# Side-chain swaps in a minibinder against FliT

The target is the flagellar protein FliT from Pseudomonadota.

Target sequence: MSESSLLAELTLLETQLRDLSSAQSFEGLLSLLNAKHDFIHDLDVSIMNDDEKQAFISFSQTHYDVMLSIKAIREETLEELKGRSSAKKKVRQYKGVQNSAG

Starting binder sequence: MDEFVKIFEELIAELQELISIKKEMKKDKEEIEEAAEGGPEDEEYYRKRNERLEQIIELIIAHLKYLMGLLKKLLEKFEKRKKRR

In silico complex, binder last:
């Protein structure tokens, strides 16, 4: 009858991070990250069983992967802003989204 | 199983990148403020978009610092039990 709610919470949060990042739902990401601040800072690996440790590892990797994805999007946003600052009009017209069909 | 240890070692090595990202964001914010104000409306759109992305990255970095500390503790326990003999 006992079940691990920690395993379920780690798995769910990892899925939410991936889904929100893939959808580029930045308001959803902000809301999720703020809502889970206390949960993350209460984690204690010394009490985790093996399944929970693996979910924790996967969850941590997903945080990093999402950070890299968001960083790339921010770099694109900065290029748009810096284009004005260089005092030069676009020499070529680019589409707003990169060529990646992804 | 040991594949996850390699992934964690890569994540821990990326801590310096997290610090660098924060420094980049602060520097970029200053450059944006020096850029012309009163530009087109799409400039304000990208500025606000950048602010949201910065907030997301800062929150993730705060989480990662704590998570990586836990990961180091986990790795140290495994290494102690296997090797200190």
């Amino acid at each position: 009858m006992s079940e691990s709610s920690l395993l379920a919470e780690l798995t769910l949060l990892e899925t939410q991070l991936r889904d929100l990042s893939s959808a580029q739902s930045f308001e959803g990401l902000l809301s999720l990250l703020n809502a889970k601040h206390d949960f993350i800072h209460d984690l204690d690996v010394s009490i985790m069983n093996d399944d929970e440790k693996q979910a924790f590892i996967s969850f941590s990797q997903t945080h990093y992967d999402v950070m890299l994805s968001i960083k790339a999007i921010r770099e694109e946003t900065l290029e748009e802003l810096k284009g004005r600052s260089s005092a030069k009009k676009k020499v070529r017209q680019y589409k707003g989204v990169q060529n990646s069909a992804g | 199983m040991d594949e996850f240890v390699k992934i964690f070692e890569e994540l821990i090595a990326e801590l310096q990148e997290l610090i660098s990202i924060k420094k980049e964001m602060k520097k970029d914010k200053e450059e944006i403020e020096e850029a012309a104000e009163g530009g087109p409306e799409d400039e304000e759109y990208y500025r606000k978009r950048n602010e949201r992305l910065e907030q997301i990255i800062e929150l993730i970095i705060a989480h990662l610092k704590y998570l990586m500390g836990l990961l180091k503790k986990l790795l140290e326990k495994f290494e102690k039990r296997k090797k200190r003999r």

All structures here are predicted, and the effect of each swap is likewise computed rather than measured.

## I7L

Ile7, in the binder's first helix, rests against target Gln61 and is replaced by its isomer leucine. The swap is computed to be neutral, so the parent sequence, the best design so far, is unchanged. Leu7 only grazes target Ile57, which suggests that close packing here matters little.

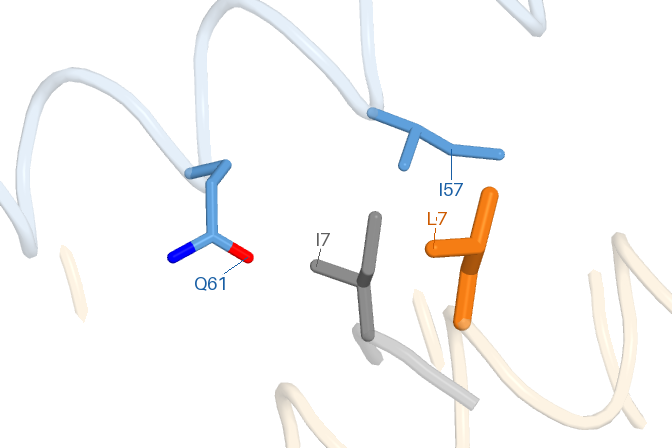
I7L beside target Ile57 and Gln61, with the old side chain gray, the new one orange and target residues blue. Here and below, any dashes link polar atoms that lie close in one sampled model; the text follows the consensus of the predictions, so the two can differ.

## E10Q/E43I/R47A

Binder Glu10 in helix 1 has no steady partner, while Glu43 and Arg47 in helix 2 just brush target Leu81. Swapping all three makes no appreciable computed difference. Ile43 now packs against target Leu81 and Arg84, but this added contact does not earn the mutant a place as parent.

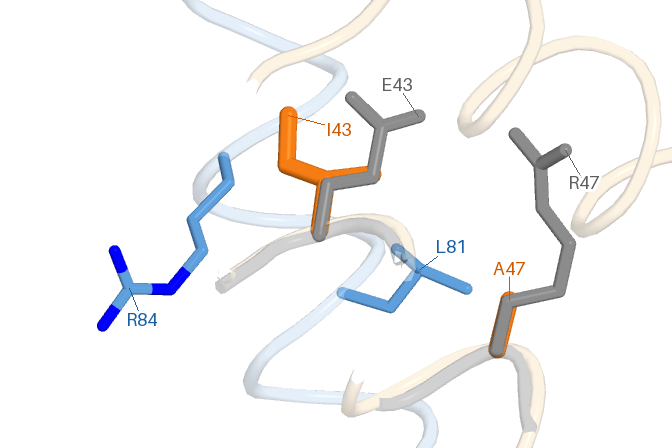
E43I and R47A near target Leu81 and Arg84.

## N50F/R52T

In binder helix 2, Asn50 hydrogen-bonds to target Arg74, and Arg52 forms a salt bridge with target Glu27 while touching Leu30. The double swap is computed to be favorable and becomes the parent sequence.

Phe50 lies across target Arg74, Thr77 and Leu78, and Thr52 touches target Phe26 and hydrogen-bonds to Glu27. The ring plausibly buries more nonpolar surface than asparagine could, although either swap may be responsible.

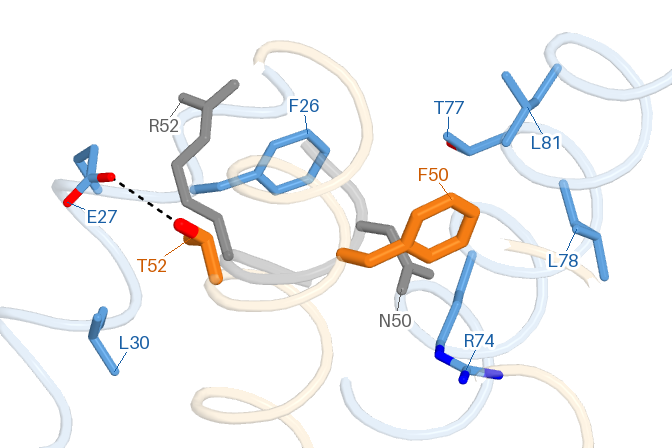
N50F/R52T with target Phe26, Glu27, Arg74, Thr77 and Leu78.

## H63P

The binder's His63, which contacts target Leu33 and Ile40 from helix 2, becomes proline. This mutant is computed to be unfavorable and is dropped. Pro63 touches Ile40 and the target's own His63, but leaves Leu33. Proline also lacks a backbone amide hydrogen, so it probably disturbs the helix.

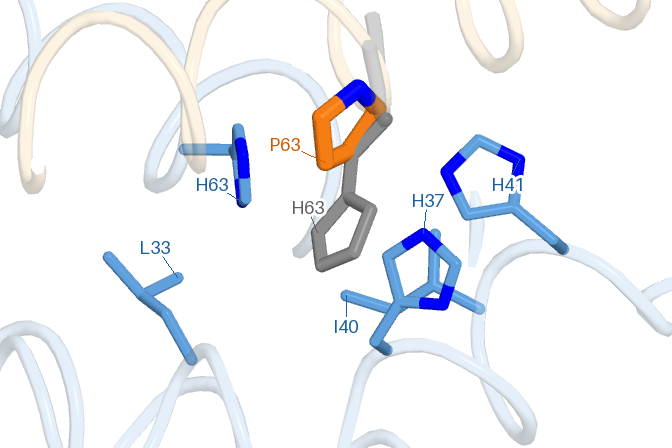
H63P among target Leu33, His37, Ile40, His41 and His63.

## I7L/L64M

Binder Ile7 now touches target Ile57 and Gln61, and Leu64 in helix 2 sits against target His63, Tyr64 and Met67. The computed effect of swapping both is neutral, and the parent stays. Met64 retains only target His63, while binder Lys73 gains contact with target Val45, so losses and gains may cancel.

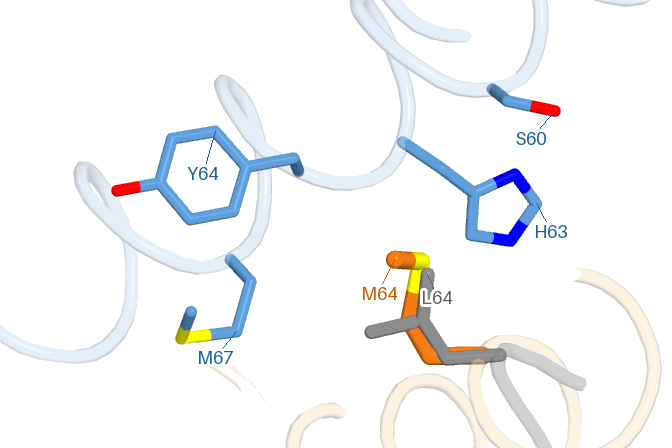
L64M beside target Ser60, His63, Tyr64 and Met67.

## E17D

Glu17 in binder helix 1, which has no lasting contact with FliT, is shortened to aspartate. The prediction is essentially unchanged, and the swap is not kept. Asp17 preserves the charge and also lacks a partner, which probably explains the indifference.

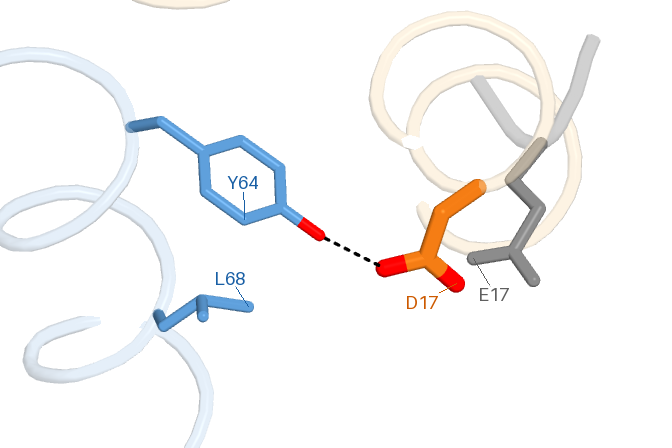
E17D with target Tyr64 and Leu68.

## I7L/E54D/I60A

The swap at binder Ile7, next to target Ile57 and Gln61, is joined by two in helix 2. There Glu54 has no steady partner, and Ile60 contacts target Leu33, His63, Val66 and Met67. Together the swaps are computed to be favorable, and all three are carried forward.

Asp54 forms a salt bridge with target Arg74, Ala60 touches only target Met67, and Leu7 scarcely reaches FliT. Since I7L alone was neutral earlier, the likelier causes are the new charge pair or a closer fit allowed by the small alanine.

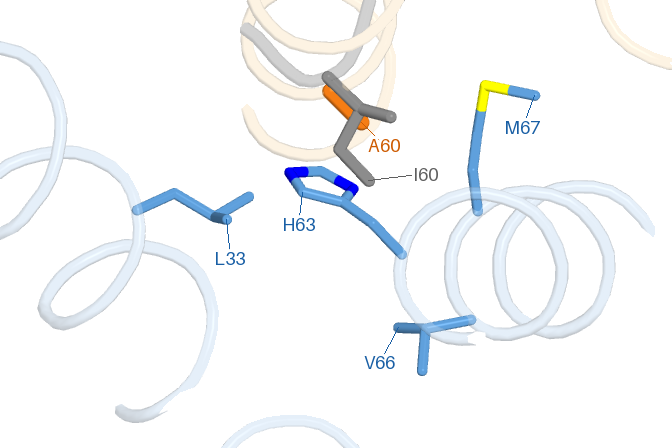
I60A facing target Leu33, His63, Val66 and Met67.

## I32V/L53F

Binder Ile32 in helix 1 touches target Leu78, and Leu53 in helix 2 nestles among target Phe26, Ile70, Ile73 and Arg74. Shrinking the first and enlarging the second is computed to be neutral, leaving the parent in place. Val32 keeps its contact. Phe53 extends to target Thr77 as binder Arg49 loses its hold on that residue, apparently an even trade.

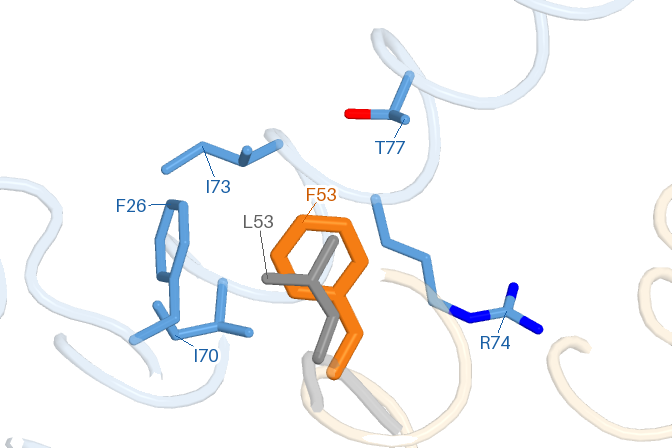
L53F among target Phe26, Ile70, Ile73, Arg74 and Thr77.

## D54W/I56D/L64Y

These swaps all fall in binder helix 2. Asp54 pairs with target Arg74, Ile56 contacts target Phe26, Leu30 and Ile70, and Leu64 meets target His63, Tyr64 and Met67. The mutant is computed to be strongly unfavorable and is discarded.

No reliable bound arrangement emerges, so its contacts are unknown. Removing a salt bridge, placing a charge in a hydrophobic patch and crowding the interface with rings could each contribute.

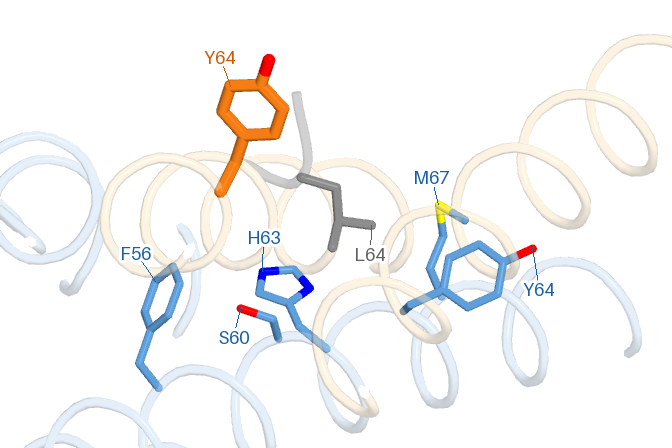
L64Y, with the mutant laid onto the parent's pose, near target His63, Tyr64 and Met67.

## E14N/L74N

Binder Glu14 in helix 1 hydrogen-bonds to target Gln61 and Tyr64, while Leu74 in helix 2 touches target Val45, Lys53 and Phe56. Asparagine at both sites is computed to be neutral and is not adopted. Asn14 still bonds to Tyr64 and Asn74 keeps only Val45, suggesting that both sites tolerate a smaller polar residue.

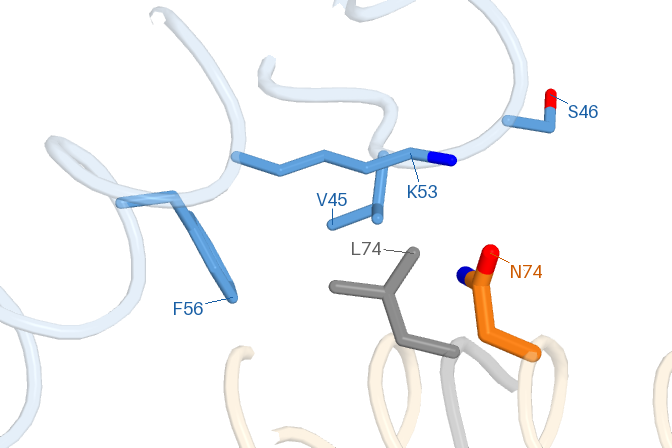
L74N near target Val45, Ser46, Lys53 and Phe56.

## F4L/M25I/Y66S

In binder helix 1, Phe4 touches target Gln54 and Ile57, and Met25 touches target Arg74. Tyr66 in helix 2 lies on target Ile40 and His41 and hydrogen-bonds to the backbone of His41 and Leu43. The combination is computed to be unfavorable, so the parent stands.

Leu4 keeps Ile57 and Ile25 keeps Arg74, but Ser66 hardly reaches FliT. Losing both packing and backbone bonding at position 66 is a plausible cause, though the other swaps may share the blame.

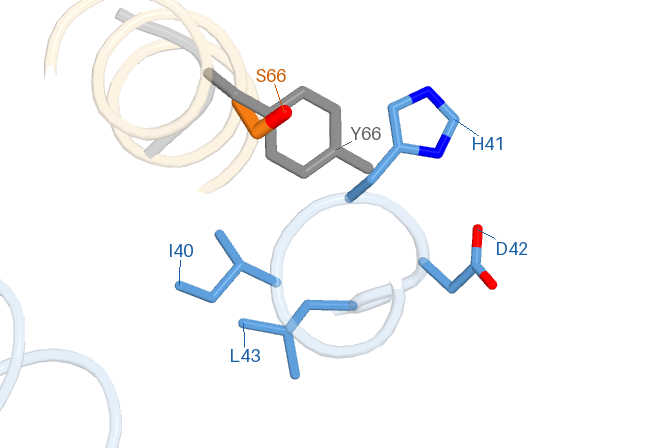
Y66S beside target Ile40, His41, Asp42 and Leu43.

## L11T/Y66N

Binder Leu11 in helix 1, against target Ser60 and Gln61, becomes threonine, and Tyr66, on target Ile40 and His41, becomes asparagine. The computed result is level with the parent, which is retained. Thr11 has no steady contact, while Asn66 touches His41 and bonds to the backbone of Ile40. Position 66 may therefore manage without a ring if a polar group still reaches the target backbone.

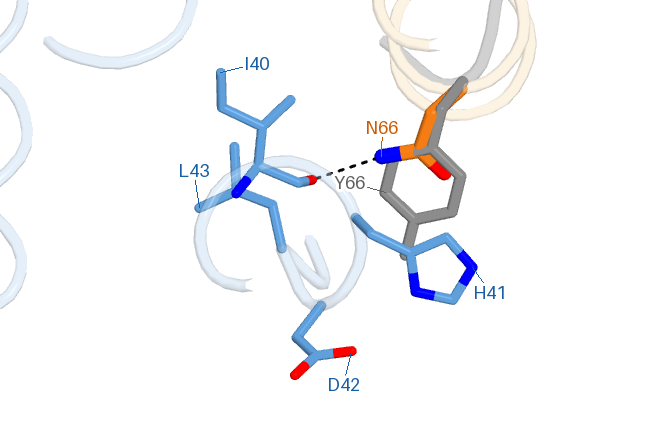
Y66N beside target Ile40, His41, Asp42 and Leu43.

## L71E

Leu71 in binder helix 2, which leans on target Phe56, is swapped for glutamate. Computed to be favorable, this swap enters the parent sequence.

Glu71 still contacts Phe56 and adds a hydrogen bond to target Ser60, while binder Met68 gains contact with target Tyr64. Glutamate probably suits this mixed surface because its methylene groups can lie against the ring while its carboxylate accepts a bond from serine.

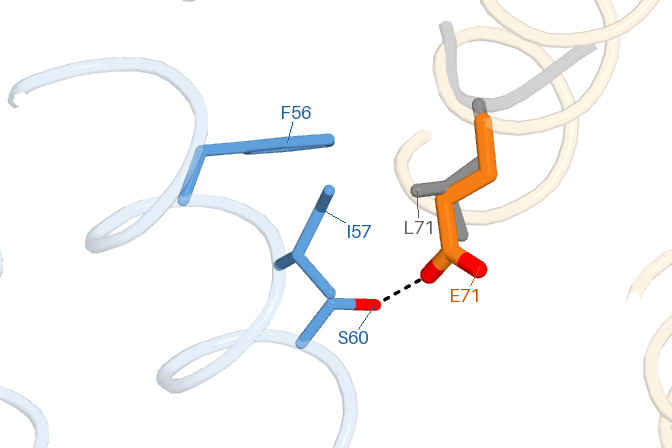
L71E with target Phe56, Ile57 and Ser60.

## E10Q/L18F

Within binder helix 1, Glu10 has no steady partner and Leu18 packs against target Tyr64 and Met67. This pair of swaps is computed to be highly unfavorable and is rejected.

Gln10 reaches Tyr64, while Phe18 contacts Met67 and target Lys71. Binder Ile21 loses Met67, and binder Glu24 loses its salt bridge to Lys71. Because E10Q appeared in an earlier neutral mutant, suspicion falls on the bulky ring, which may displace helix 1.

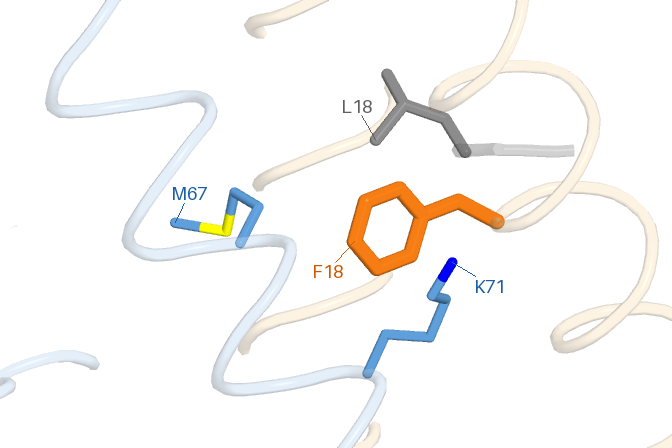
L18F near target Met67 and Lys71, with the old binder laid onto the new pose.

## E43I/Y46L

Early in binder helix 2, Glu43 makes no steady contact, whereas Tyr46 covers target Thr77, Glu80, Leu81 and Arg84 and hydrogen-bonds to Glu80. The swaps are computed to be very unfavorable, and neither is kept.

Ile43 touches Arg84, but Leu46 gives up Thr77 and the hydrogen bond. E43I was tolerated in an earlier combination, so the missing tyrosine ring and hydroxyl are the likelier cause.

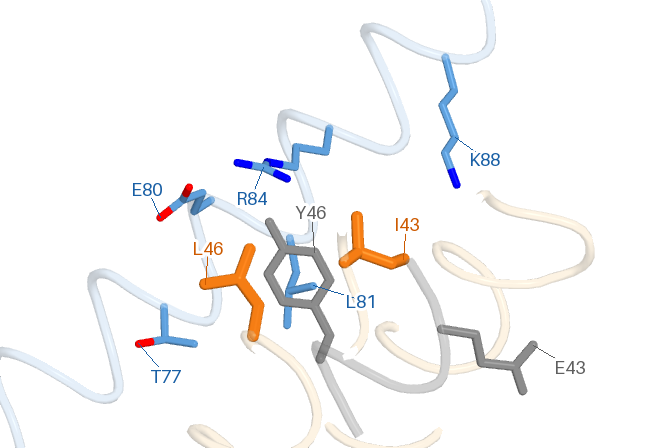
Y46L and E43I with target Thr77, Glu80, Leu81, Arg84 and Lys88.

## K77I

Lys77, late in binder helix 2, skims target Ser46 and is changed to isoleucine. The computed effect is negligible, and the parent remains. Ile77 finds no steady partner, so this position seems too peripheral to profit from a hydrophobic group.

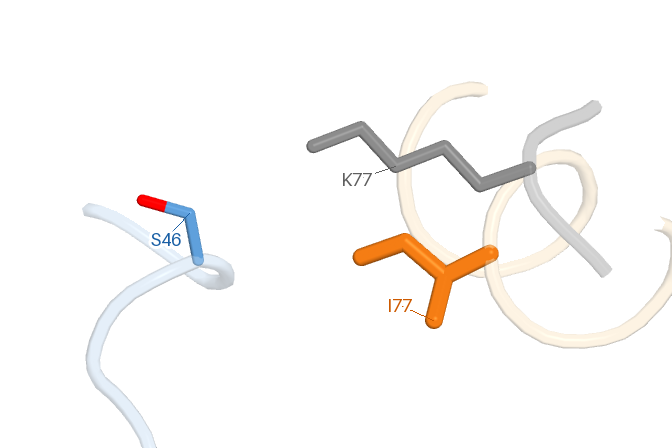
K77I near target Ser46.

## I57V

The binder's Ile57 in helix 2 fits against target Ile70, Lys71 and Arg74, and valine shortens it by one carbon. The swap is computed to be strongly unfavorable and is set aside.

Val57 makes only glancing contact with Ile70, and binder Leu18, Ile21 and Glu24 also lose interactions. Isoleucine's extra reach appears to help seat both helices on FliT.

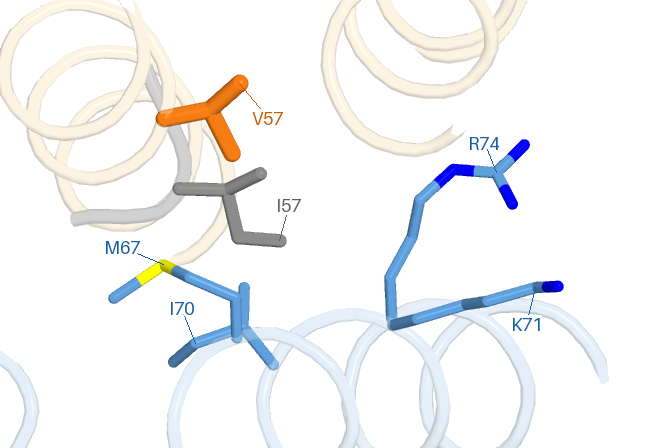
I57V among target Met67, Ile70, Lys71 and Arg74.

## F50I/A60I/L74E

Along binder helix 2, Phe50 contacts target Arg74, Thr77 and Leu78, Ala60 meets target Met67, and Leu74 touches target Val45, Lys53 and Phe56. With all three swapped, the computed effect is sharply unfavorable, and the parent is kept.

Ile50 has the same partners, Ile60 regains its original ones, and Glu74 holds only Val45. Binder Tyr46 loses its bond to target Glu80, hinting at a shifted fit that cannot be assigned to one swap.

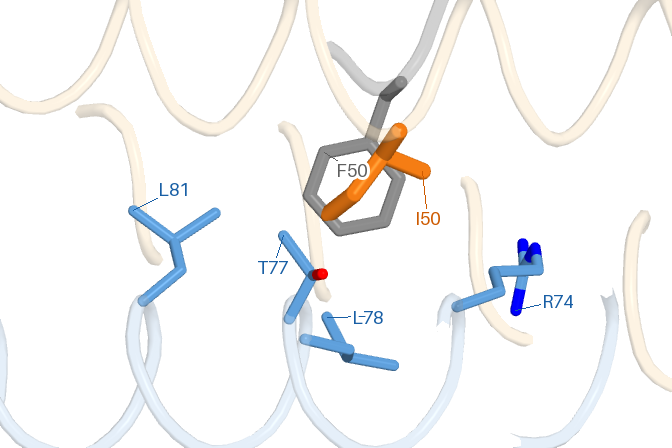
F50I against target Arg74, Thr77, Leu78 and Leu81.

## F50Y/H63T/Y66L

In the same helix, binder Phe50 lies on target Arg74, Thr77 and Leu78. Binder His63 packs against target Leu33 and Ile40 and hydrogen-bonds to target His37 and His63, while Tyr66 bonds to the target backbone. This mutant is computed to be markedly unfavorable and is not carried forward.

Tyr50 adds a hydrogen bond to Arg74, but Thr63 barely reaches FliT, and Leu66 packs against it without hydrogen bonding. The polar losses at positions 63 and 66 may outweigh any gain at 50, though the swaps are not separated.

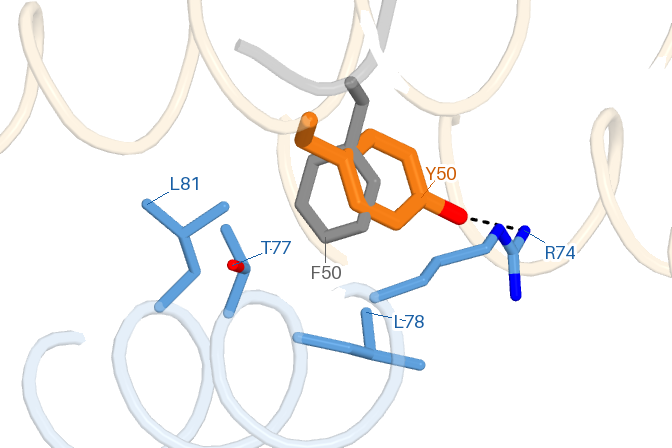
F50Y against target Arg74, Thr77, Leu78 and Leu81.

## I7L/N50F/R52T/E54D/I60A/L71E

The best design overall is the parent sequence established by L71E. Its six accumulated swaps are computed to be strongly favorable relative to the start, and its interface is predicted with confidence.

Final binder sequence: MDEFVKLFEELIAELQELISIKKEMKKDKEEIEEAAEGGPEDEEYYRKRFETLDQIIELAIAHLKYLMGLEKKLLEKFEKRKKRR

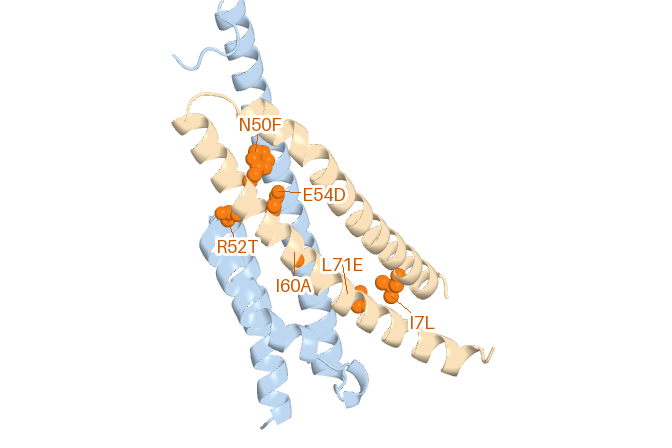
The final complex, with FliT pale blue, the binder pale orange and side chains that differ from the start as orange spheres.

## What FliT wants from a binder

The predictions favor a hydrophobic stripe along binder helix 2. Leu53, Ile56 and Ile57 gather around target Ile70, with isoleucine much preferred to valine at 57, and Leu64, Leu67 and Leu70 continue toward target Phe56. From helix 1, aliphatic Leu18 and Ile21 cover target Met67.

Polar and aromatic groups flank this stripe. Binder Tyr46 bonds to target Glu80, binder His63 to target histidines, and Glu71 to target Ser60, while position 66 appears to want a hydrogen-bond donor that reaches the target backbone. Phe50 and Asp54 beside target Arg74, along with Thr52 and a small Ala60, are favored in combination, though none was tested alone.

The predictions argue against proline at binder position 63 and a shorter side chain at 57. Less directly, they disfavor a charge at 56, a bulky ring at 18, loss of tyrosine at 46 and removal of the hydrogen bonds at 63 and 66. Swaps at binder positions 7, 17 and 77 make little predicted difference.